Interviewer: The target is a secreted protein from Kutzneria, possibly one domain of it. Here are the two sequences, each numbered straight along its chain.

Target: MNAPDTREPAVIVLLPVPDERLPSGPIWTFLDGHSDGVTVVSRPADRQVVLDARALATEGTQAVLRFTPRTTRAVAAALLAAADHIEQQETR

Starting nanobody: QVQLVESGGGSVQAGGSLRLSCAASGVISNILVMGWFRQAPGKQREFVAAIKVGNGKTYYADSVKGRFTITRDNAKNTMYLQMDSLKPEDTAVYYCNALVYLEEGTTDNYWGQGTQVTVSS

This is the structural model for those sequences.
Amino acid sequence: MNAPDTREPAVIVLLPVPDERLPSGPIWTFLDGHSDGVTVVSRPADRQVVLDARALATEGTQAVLRFTPRTTRAVAAALLAAADHIEQQETR
Amino acid sequence: QVQLVESGGGSVQAGGSLRLSCAASGVISNILVMGWFRQAPGKQREFVAAIKVGNGKTYYADSVKGRFTITRDNAKNTMYLQMDSLKPEDTAVYYCNALVYLEEGTTDNYWGQGTQVTVSS
């Protein structure tokens, strides 16, 4: 009898092509249908991933988070898990 | 660090057309998104259209889909809004906007001064 599988289910996603490749690093920009957006920036020189969330139409609303590569991977995994939970509508 | 200058506003009869231009100057290599917003008297500023500089993907408010077309000329660093089938409810000041990546690793918005569009019944 094999040991119980202790791994969580995996989700495979294709990595998006950057919108721009600047000398500081690649950039991805995501817009929703209401002019809110998230810009994801890779900054190898600082060992940071920057998440810059802002509402384009609304003055003063911006959140900027700076993550290590490790924290970035954890956040990305949680985002995928949350999206998967909604789409499957299953509990385990 | 980025300056935006709108042009092409004016007055037209309902059903008419106008073409707005937004020329970008200054430190333009880091512009990520360009767009148009509008504000009618007594109302909040609302999104009209946007274009991603890197891949040309476009976005439109539901109220203008099929009537307005956003384009960009990369060589001239100029964005255009072709406005067809204009209605009186399109009357507003139209603002050009650019989302720009800054050297600090964050973004900011730059706005033009606005150009008036008036559509008469």

Everything we say about structure and binding here is computed; nothing has been measured in an assay.

Interviewer: Assess whether L32Y/Y101F damages binding to the target.

Designer: It does; predicted binding suffers, so the starting design remains the incumbent. Leu32, in CDR1, rests against the target's Ile27. Tyr101, in CDR3, lies against Leu22, Ile27 and Val41 and hydrogen-bonds to Arg43. The model can't place the double mutant reliably, so its contacts are unknown. One inference is that Phe101, having no hydroxyl, can't replace the bond to Arg43, but the two mutations aren't separated.

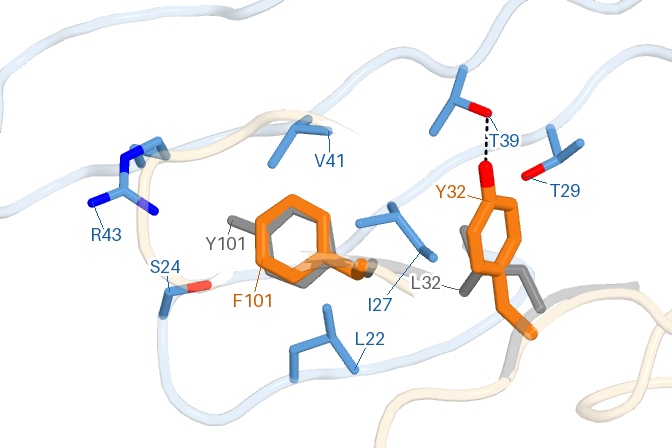
Close-up of L32Y and Y101F, with the old side chains gray, the new ones orange and target residues including Ile27, Val41 and Arg43 blue. In every panel, a dashed line is a polar contact in that particular model; the description keeps to bonds found in a majority of the models.

Interviewer: What verdict would you give V53I/L99G for binding the target?

Designer: Unfavourable; binding is predicted to go down, and the incumbent stays. Position 53, in CDR2, only skims the target's Glu20 with either residue. Leu99, in CDR3, covers the target's Leu56, and Gly99 loses that contact. Glycine has no side chain to fill the space, which probably matters, though V53I can't be cleared.

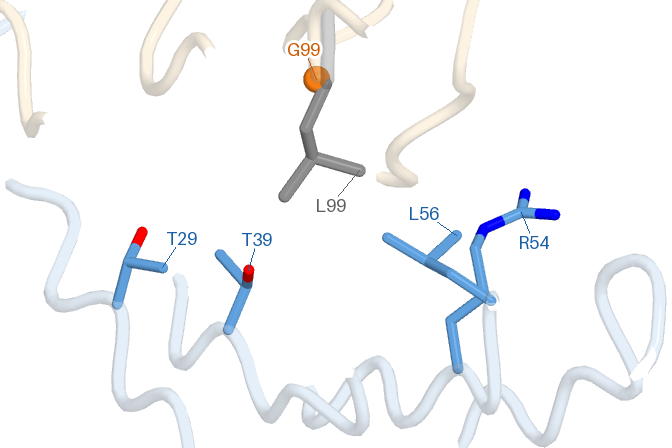
Close-up of L99G near target residues Thr29, Thr39, Arg54 and Leu56.

Interviewer: Before I put T107R/D108S on the order sheet, tell me: does it hurt binding to the target?

Designer: Yes, predicted binding suffers, and the incumbent is unchanged. Both residues are in CDR3. Thr107 nestles against the target's Thr39 and Asp52, hydrogen-bonding to Asp52 and Arg54, while its backbone bonds to Asp52, Arg54 and Gln62. Asp108 forms a salt bridge with Arg54. The mutant has no reliable pose to compare. My inference is that arginine is too large for threonine's closely surrounded place, but D108S may contribute.

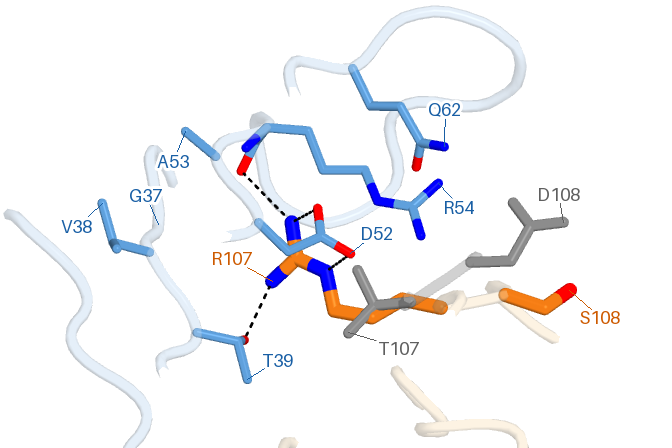
Close-up of T107R and D108S, with target residues including Thr39, Asp52, Arg54 and Gln62.

Interviewer: Assess whether Y59V/N109Q damages binding to the target.

Designer: It doesn't; predicted binding improves, and this design becomes the incumbent. In CDR2, Val59 keeps Tyr59's contact with the target's Leu31. In CDR3, Asn109 touched only Leu56; Gln109 also reaches Arg54, hydrogen-bonding to it and to the backbone of Leu56. Glutamine's longer side chain plausibly helps, although the pair was judged together. Asp108 loses its salt bridge with Arg54 in this model, so that bridge doesn't look essential.

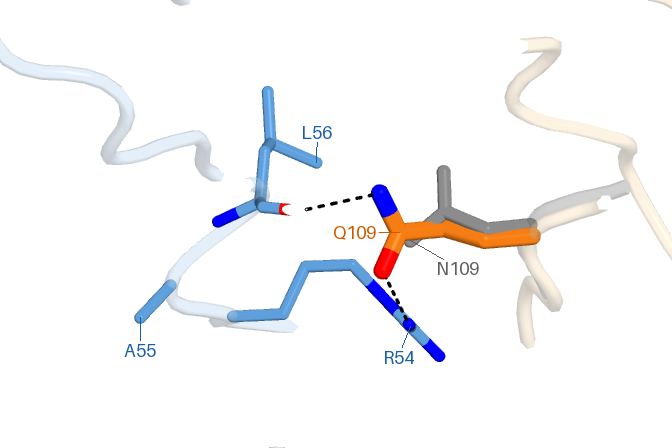
Close-up of N109Q beside target residues Arg54, Ala55 and Leu56.

Interviewer: What verdict would you give I31V/D108P for binding the target?

Designer: Unfavourable; binding is predicted to go down, and both mutations are dropped. Position 31, in CDR1, stays at the fringe of the target's Glu20, and position 108 stays at the fringe of Arg54. The visible losses are next door: Thr107 gives up its packing against Asp52 and its backbone bond to Gln62, and Gln109 loses its hydrogen bond to Arg54. Proline's rigidity may disturb those neighbours, but I31V isn't ruled out.

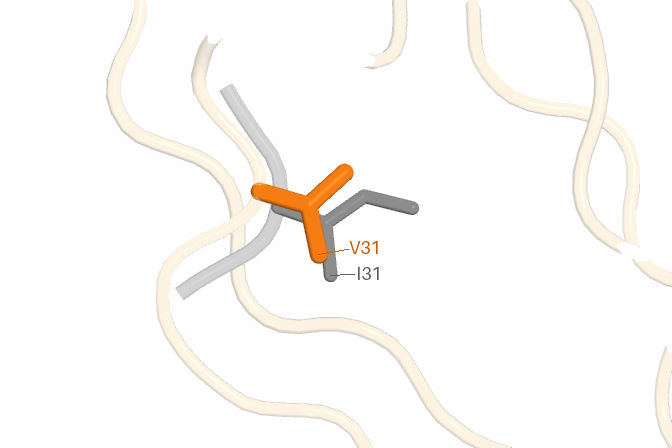
Close-up of I31V, where no target residue is close enough to be drawn.

Interviewer: Before I put N30H/E104D/G105S on the order sheet, tell me: does it hurt binding to the target?

Designer: No, it's actually predicted to help, and all three mutations carry forward. In CDR1, Asn30 had no lasting contact; His30 hydrogen-bonds to the target's Glu20 and lies against it. In CDR3, Asp104 keeps Glu104's backbone bond to Arg66. Gly105 was merely close to the target, whereas Ser105 hydrogen-bonds to Arg43 and packs against Arg43 and Val50. Tyr101 loses its own bond to Arg43. The new polar side chains at 30 and 105 probably outweigh that, but their shares are unknown.

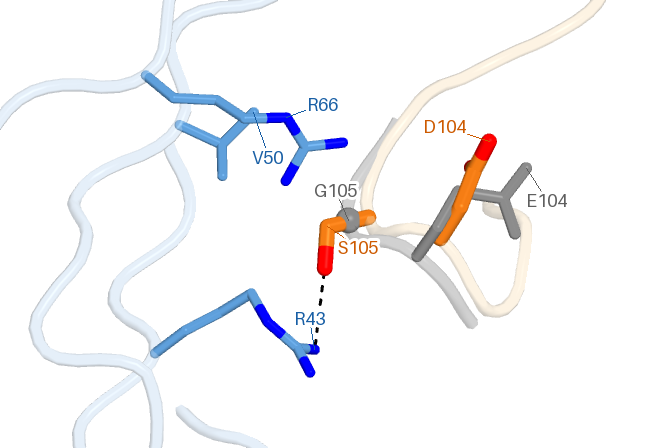
Close-up of E104D and G105S with target residues Arg43, Val50 and Arg66.

Interviewer: Assess whether A50S/T107D damages binding to the target.

Designer: It does; predicted binding suffers badly, and the incumbent stands. Ala50, in CDR2, only grazes the target's Leu31. Thr107 still has its dense set of contacts with Thr39, Asp52, Arg54 and Gln62. The mutant's pose is unreliable, so I can't say which are lost. A likely problem is that Asp107 would put a negative charge beside the target's Asp52, though A50S came along too.

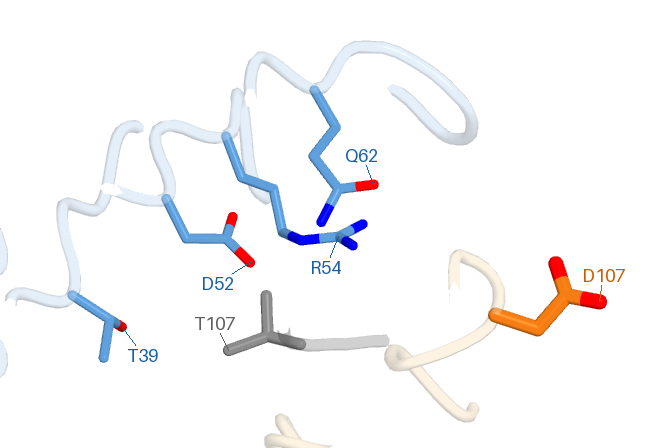
T107D laid onto the earlier design's pose, with target residues Thr39, Asp52, Arg54 and Gln62.

Interviewer: What verdict would you give L32F/L99M/D108N for binding the target?

Designer: Neutral; predicted binding is flat, so the incumbent is kept without these mutations. Phe32 holds Leu32's contact with the target's Ile27 and adds Thr29 and Thr39. Met99 settles on Leu56, which Leu99 only approaches in the incumbent. Residue 108 stays peripheral near Arg54. Against those gains, His30 lets go of Glu20 and Val33 leaves Leu31. A fair inference is that gains and losses roughly cancel.

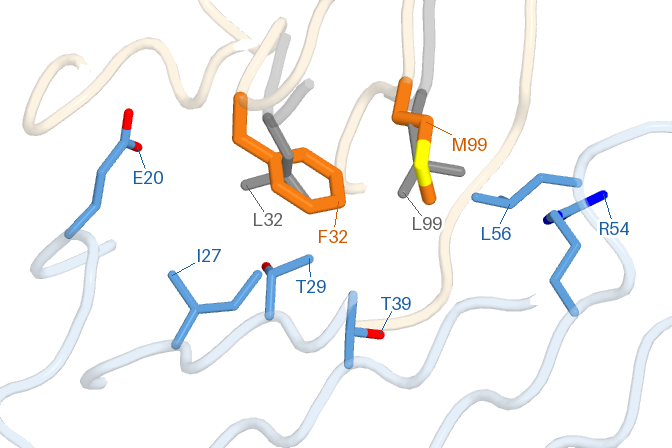
Close-up of L32F and L99M, with target residues including Ile27, Thr39, Arg54 and Leu56.

Interviewer: Before I put L99D/S105P on the order sheet, tell me: does it hurt binding to the target?

Designer: Yes, predicted binding suffers heavily, and the incumbent stays. Asp99 does gain a salt bridge with the target's Arg54. Pro105, however, loses Ser105's hydrogen bond to Arg43 and its packing on Arg43 and Val50, and His30 drops Glu20. Proline has no hydroxyl to replace serine's, so the new salt bridge probably doesn't cover the cost. The mutations can't be weighed separately.

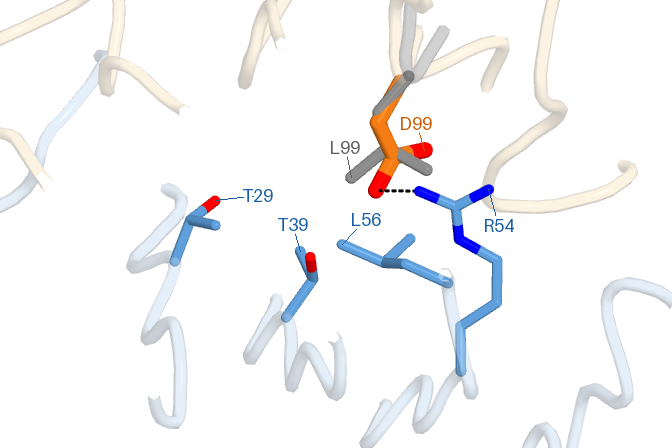
Close-up of L99D with target residues Thr29, Thr39, Arg54 and Leu56.

Interviewer: Assess whether N55R/L99K/D104H damages binding to the target.

Designer: It does; binding is predicted to fall sharply, and none of the three is kept. In CDR2, Asn55 hydrogen-bonds to the target's Asp19; Arg55 packs on Asp19 and Val17 but loses that bond. Lys99 bonds to Thr39 and lies along Arg54 and Leu56. His104 retains the backbone bond to Arg66. Setting a positive Lys99 against the positive Arg54 is probably unfavourable, but the blame can't be divided.

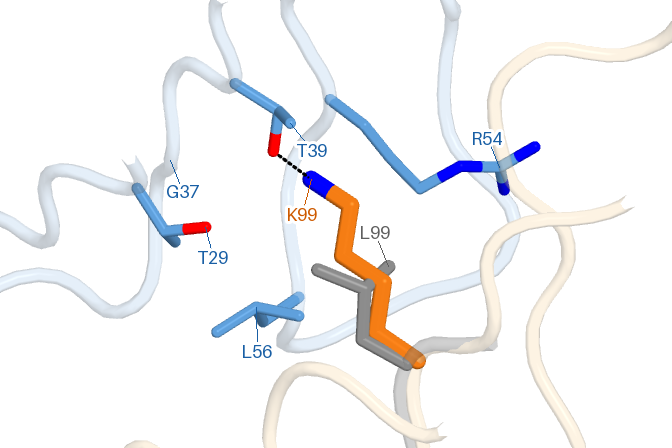
Close-up of L99K with target residues including Thr39, Arg54 and Leu56.

Interviewer: What verdict would you give V59Y/T106S for binding the target?

Designer: Unfavourable; binding is predicted to go down, and the incumbent keeps Val59 and Thr106. Tyr59, the starting residue, still covers the target's Leu31. In CDR3, Ser106 still touches Val64, as Thr106 did. Lys52 and Leu99 even pick up packing on Thr29 and Arg54. The contacts don't explain this drop.

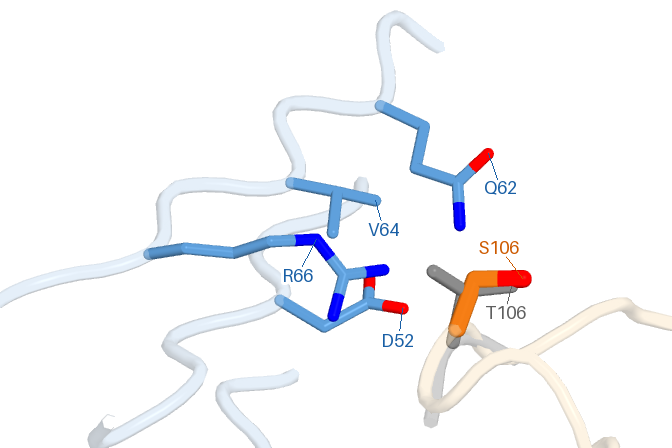
Close-up of T106S, with target residues Asp52, Gln62, Val64 and Arg66.

Interviewer: Before I put L32Y/L99F on the order sheet, tell me: does it hurt binding to the target?

Designer: Yes, predicted binding suffers, and the incumbent is retained. Tyr32 keeps the target's Ile27 and adds packing and a hydrogen bond with Thr39, while Phe99 packs against Arg54 and Leu56. Elsewhere, Val33 loses Leu31, Tyr101 loses Ile27 and Asp104 loses its backbone bond to Arg66. Two bulky aromatic rings may be crowding their neighbours, but that's an inference about the pair.

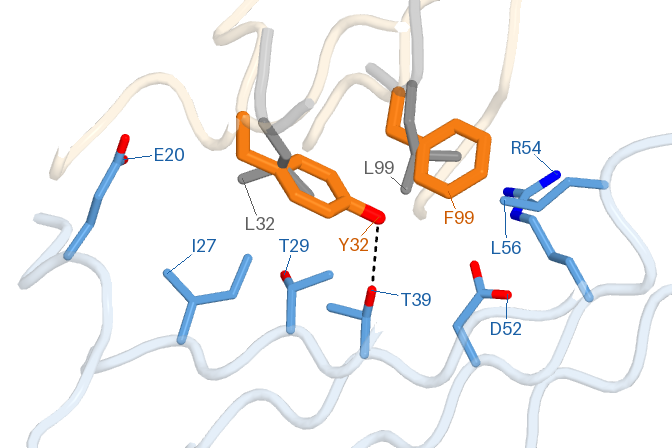
Close-up of L32Y and L99F, with target residues including Ile27, Thr39, Arg54 and Leu56.

Interviewer: Assess whether L32P/D108N damages binding to the target.

Designer: It does; predicted binding suffers badly, and Leu32 stays in the incumbent. Pro32 loses the contact with the target's Ile27 and only brushes Glu20 and Thr29. Asn108 is as peripheral as Asp108, and it was also present in the flat L32F/L99M/D108N design. Suspicion therefore falls on proline, whose short, rigid side chain probably can't replace leucine's reach.

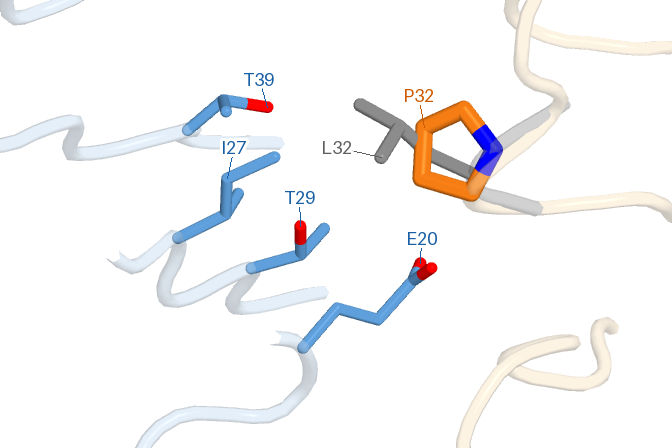
Close-up of L32P with target residues Glu20, Ile27, Thr29 and Thr39.

Interviewer: What verdict would you give K52A/G54S/V59I for binding the target?

Designer: Unfavourable; binding is predicted to go down steeply, and the incumbent is unchanged. All three are in CDR2. Lys52 makes a salt bridge with the target's Asp19 and hydrogen-bonds to the backbone of Thr29; Ala52 does neither. Ser54 stays marginal, and Ile59 keeps Leu31. Asn55 and His30 also lose their partners, Asp19 and Glu20. Losing lysine's charge opposite Asp19 is the likeliest cause, though no design isolates it.

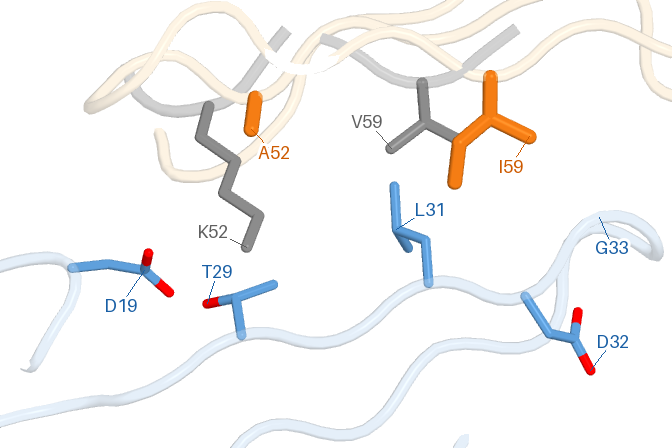
Close-up of K52A and V59I, with target residues including Asp19, Thr29 and Leu31.

Interviewer: Before I put L32I/N55F on the order sheet, tell me: does it hurt binding to the target?

Designer: Yes, predicted binding suffers, and both mutations are left out. Ile32 is still greasy but no longer packs firmly on the target's Ile27. Phe55 loses Asn55's hydrogen bond to Asp19 and sits loosely beside it. His30's bond to Glu20 goes too. Phenylalanine can't offer asparagine's polar side-chain contact, a probable part of the loss, but Ile32 may share it.

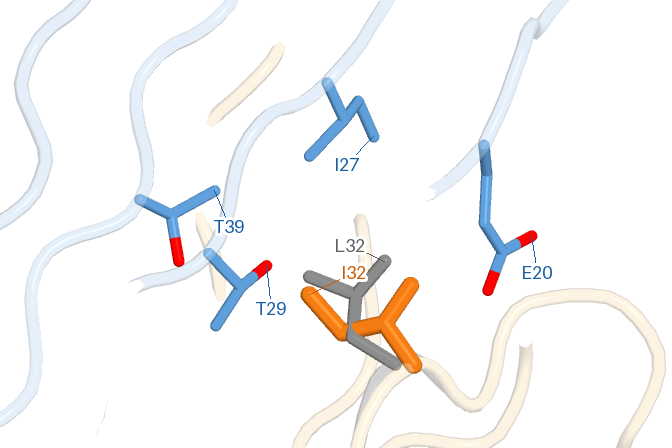
Close-up of L32I with target residues Glu20, Ile27, Thr29 and Thr39.

Interviewer: Assess whether Y101D/T106V/D108Y damages binding to the target.

Designer: It does; predicted binding suffers, and the incumbent holds. Asp101 keeps only the target's Ile27, giving up Leu22 and Val41. Val106 still packs on Val64, and Tyr108 remains at the edge near Arg54. His30 also loses Glu20. A charged aspartate is probably a poor match for the greasy surface Tyr101 covers, though three mutations arrived together.

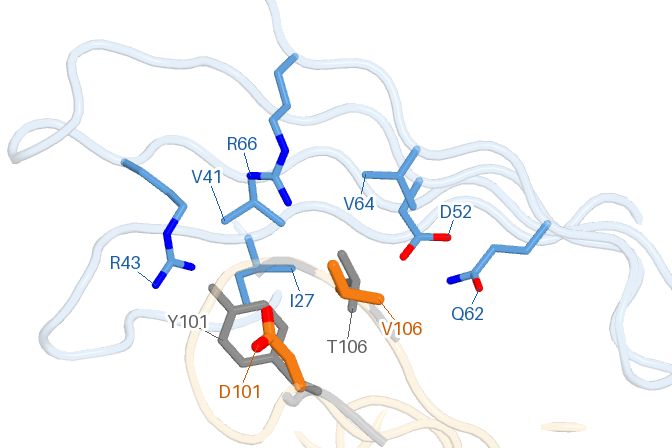
Close-up of Y101D and T106V, with target residues including Ile27, Val41, Arg43 and Val64.

Interviewer: What verdict would you give L32K/N55F for binding the target?

Designer: Unfavourable; binding is predicted to drop a long way, and the incumbent remains. Lys32 keeps the target's Ile27 and gains a salt bridge with Glu20, but His30 loses its contacts with that same Glu20. Phe55 packs on Asp19 without Asn55's hydrogen bond. With the same N55F, Ile32 fared less badly, so lysine looks the worse choice at 32, perhaps because its charge suits the greasy Ile27 poorly.

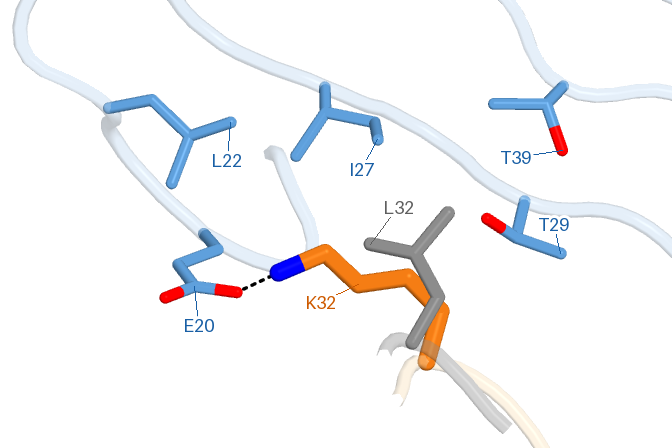
Close-up of L32K with target residues including Glu20, Ile27 and Thr39.

Interviewer: Before I put L32M/Y101L on the order sheet, tell me: does it hurt binding to the target?

Designer: No, it's actually predicted to help, and the pair becomes the incumbent. Met32 keeps the target's Ile27 and adds Thr39. Leu101 retains Val41 but gives up Leu22 and Ile27. Around them, Leu99 now packs on Leu56, and Asp104 gains a salt bridge with Arg66. Both new side chains are flexible and greasy, which plausibly suits this surface, but their effects aren't separated.

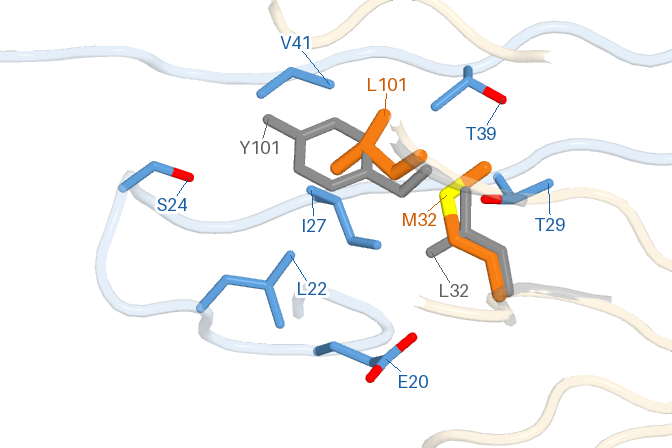
Close-up of L32M and Y101L, with target residues including Leu22, Ile27, Thr39 and Val41.

Interviewer: Which design finishes best, then?

Designer: This last one. It's predicted to bind far better than the starting design, with moderate confidence in its modelled interface. It carries N30H, L32M, Y59V, Y101L, E104D, G105S and N109Q.

Final nanobody: QVQLVESGGGSVQAGGSLRLSCAASGVISHIMVMGWFRQAPGKQREFVAAIKVGNGKTVYADSVKGRFTITRDNAKNTMYLQMDSLKPEDTAVYYCNALVLLEDSTTDQYWGQGTQVTVSS

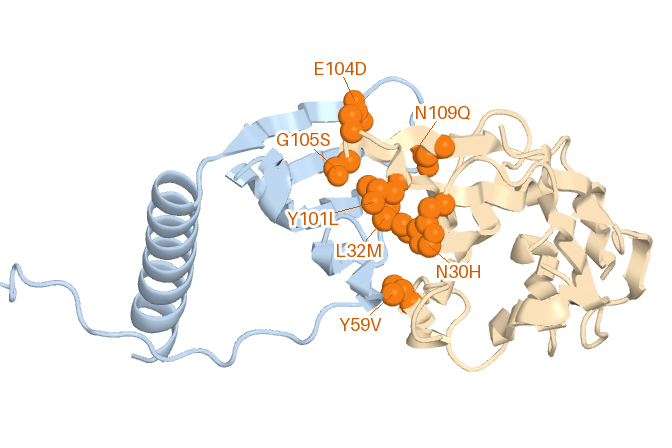
The whole final complex, with the target pale blue, the nanobody pale orange and the side chains that differ from the start shown as orange spheres.

Interviewer: So what does this target want from a binder?

Designer: The predictions favor a greasy centre with well-matched polar contacts around it. At 32, they favor a flexible, greasy side chain facing the target's Ile27: methionine is in the best design and phenylalanine in a flat one, while proline and lysine appear in large losses. At 101, leucine against Val41 does well alongside Met32; aspartate and phenylalanine appear only in losing combinations. At 99, leucine or methionine suits Leu56, whereas both designs with a charge there fall far.

Interviewer: And the polar positions?

Designer: Keep Lys52 and Asn55 facing Asp19, and Thr107 among Thr39, Asp52, Arg54 and Gln62; every design that changes one of them loses. His30 toward Glu20, Asp104 at Arg66 and Ser105 at Arg43 arrived together in an improvement, so their credit is shared. So is that of Gln109, which reaches Arg54 and Leu56, and Val59, which covers Leu31. Thr106 is best left alone, though the contacts don't say why. Position 108 offers little: no replacement there comes with a gain.

Interviewer: What should be avoided?

Designer: Charge in the greasy centre, proline at 32 or 105, and trust in a single new contact. Several losing designs gain a salt bridge or hydrogen bond while neighbouring contacts disappear, so the predictions favor judging the whole interface. Most mutations were tested in company, so these are leanings, and whether any of these designs really binds is still unknown.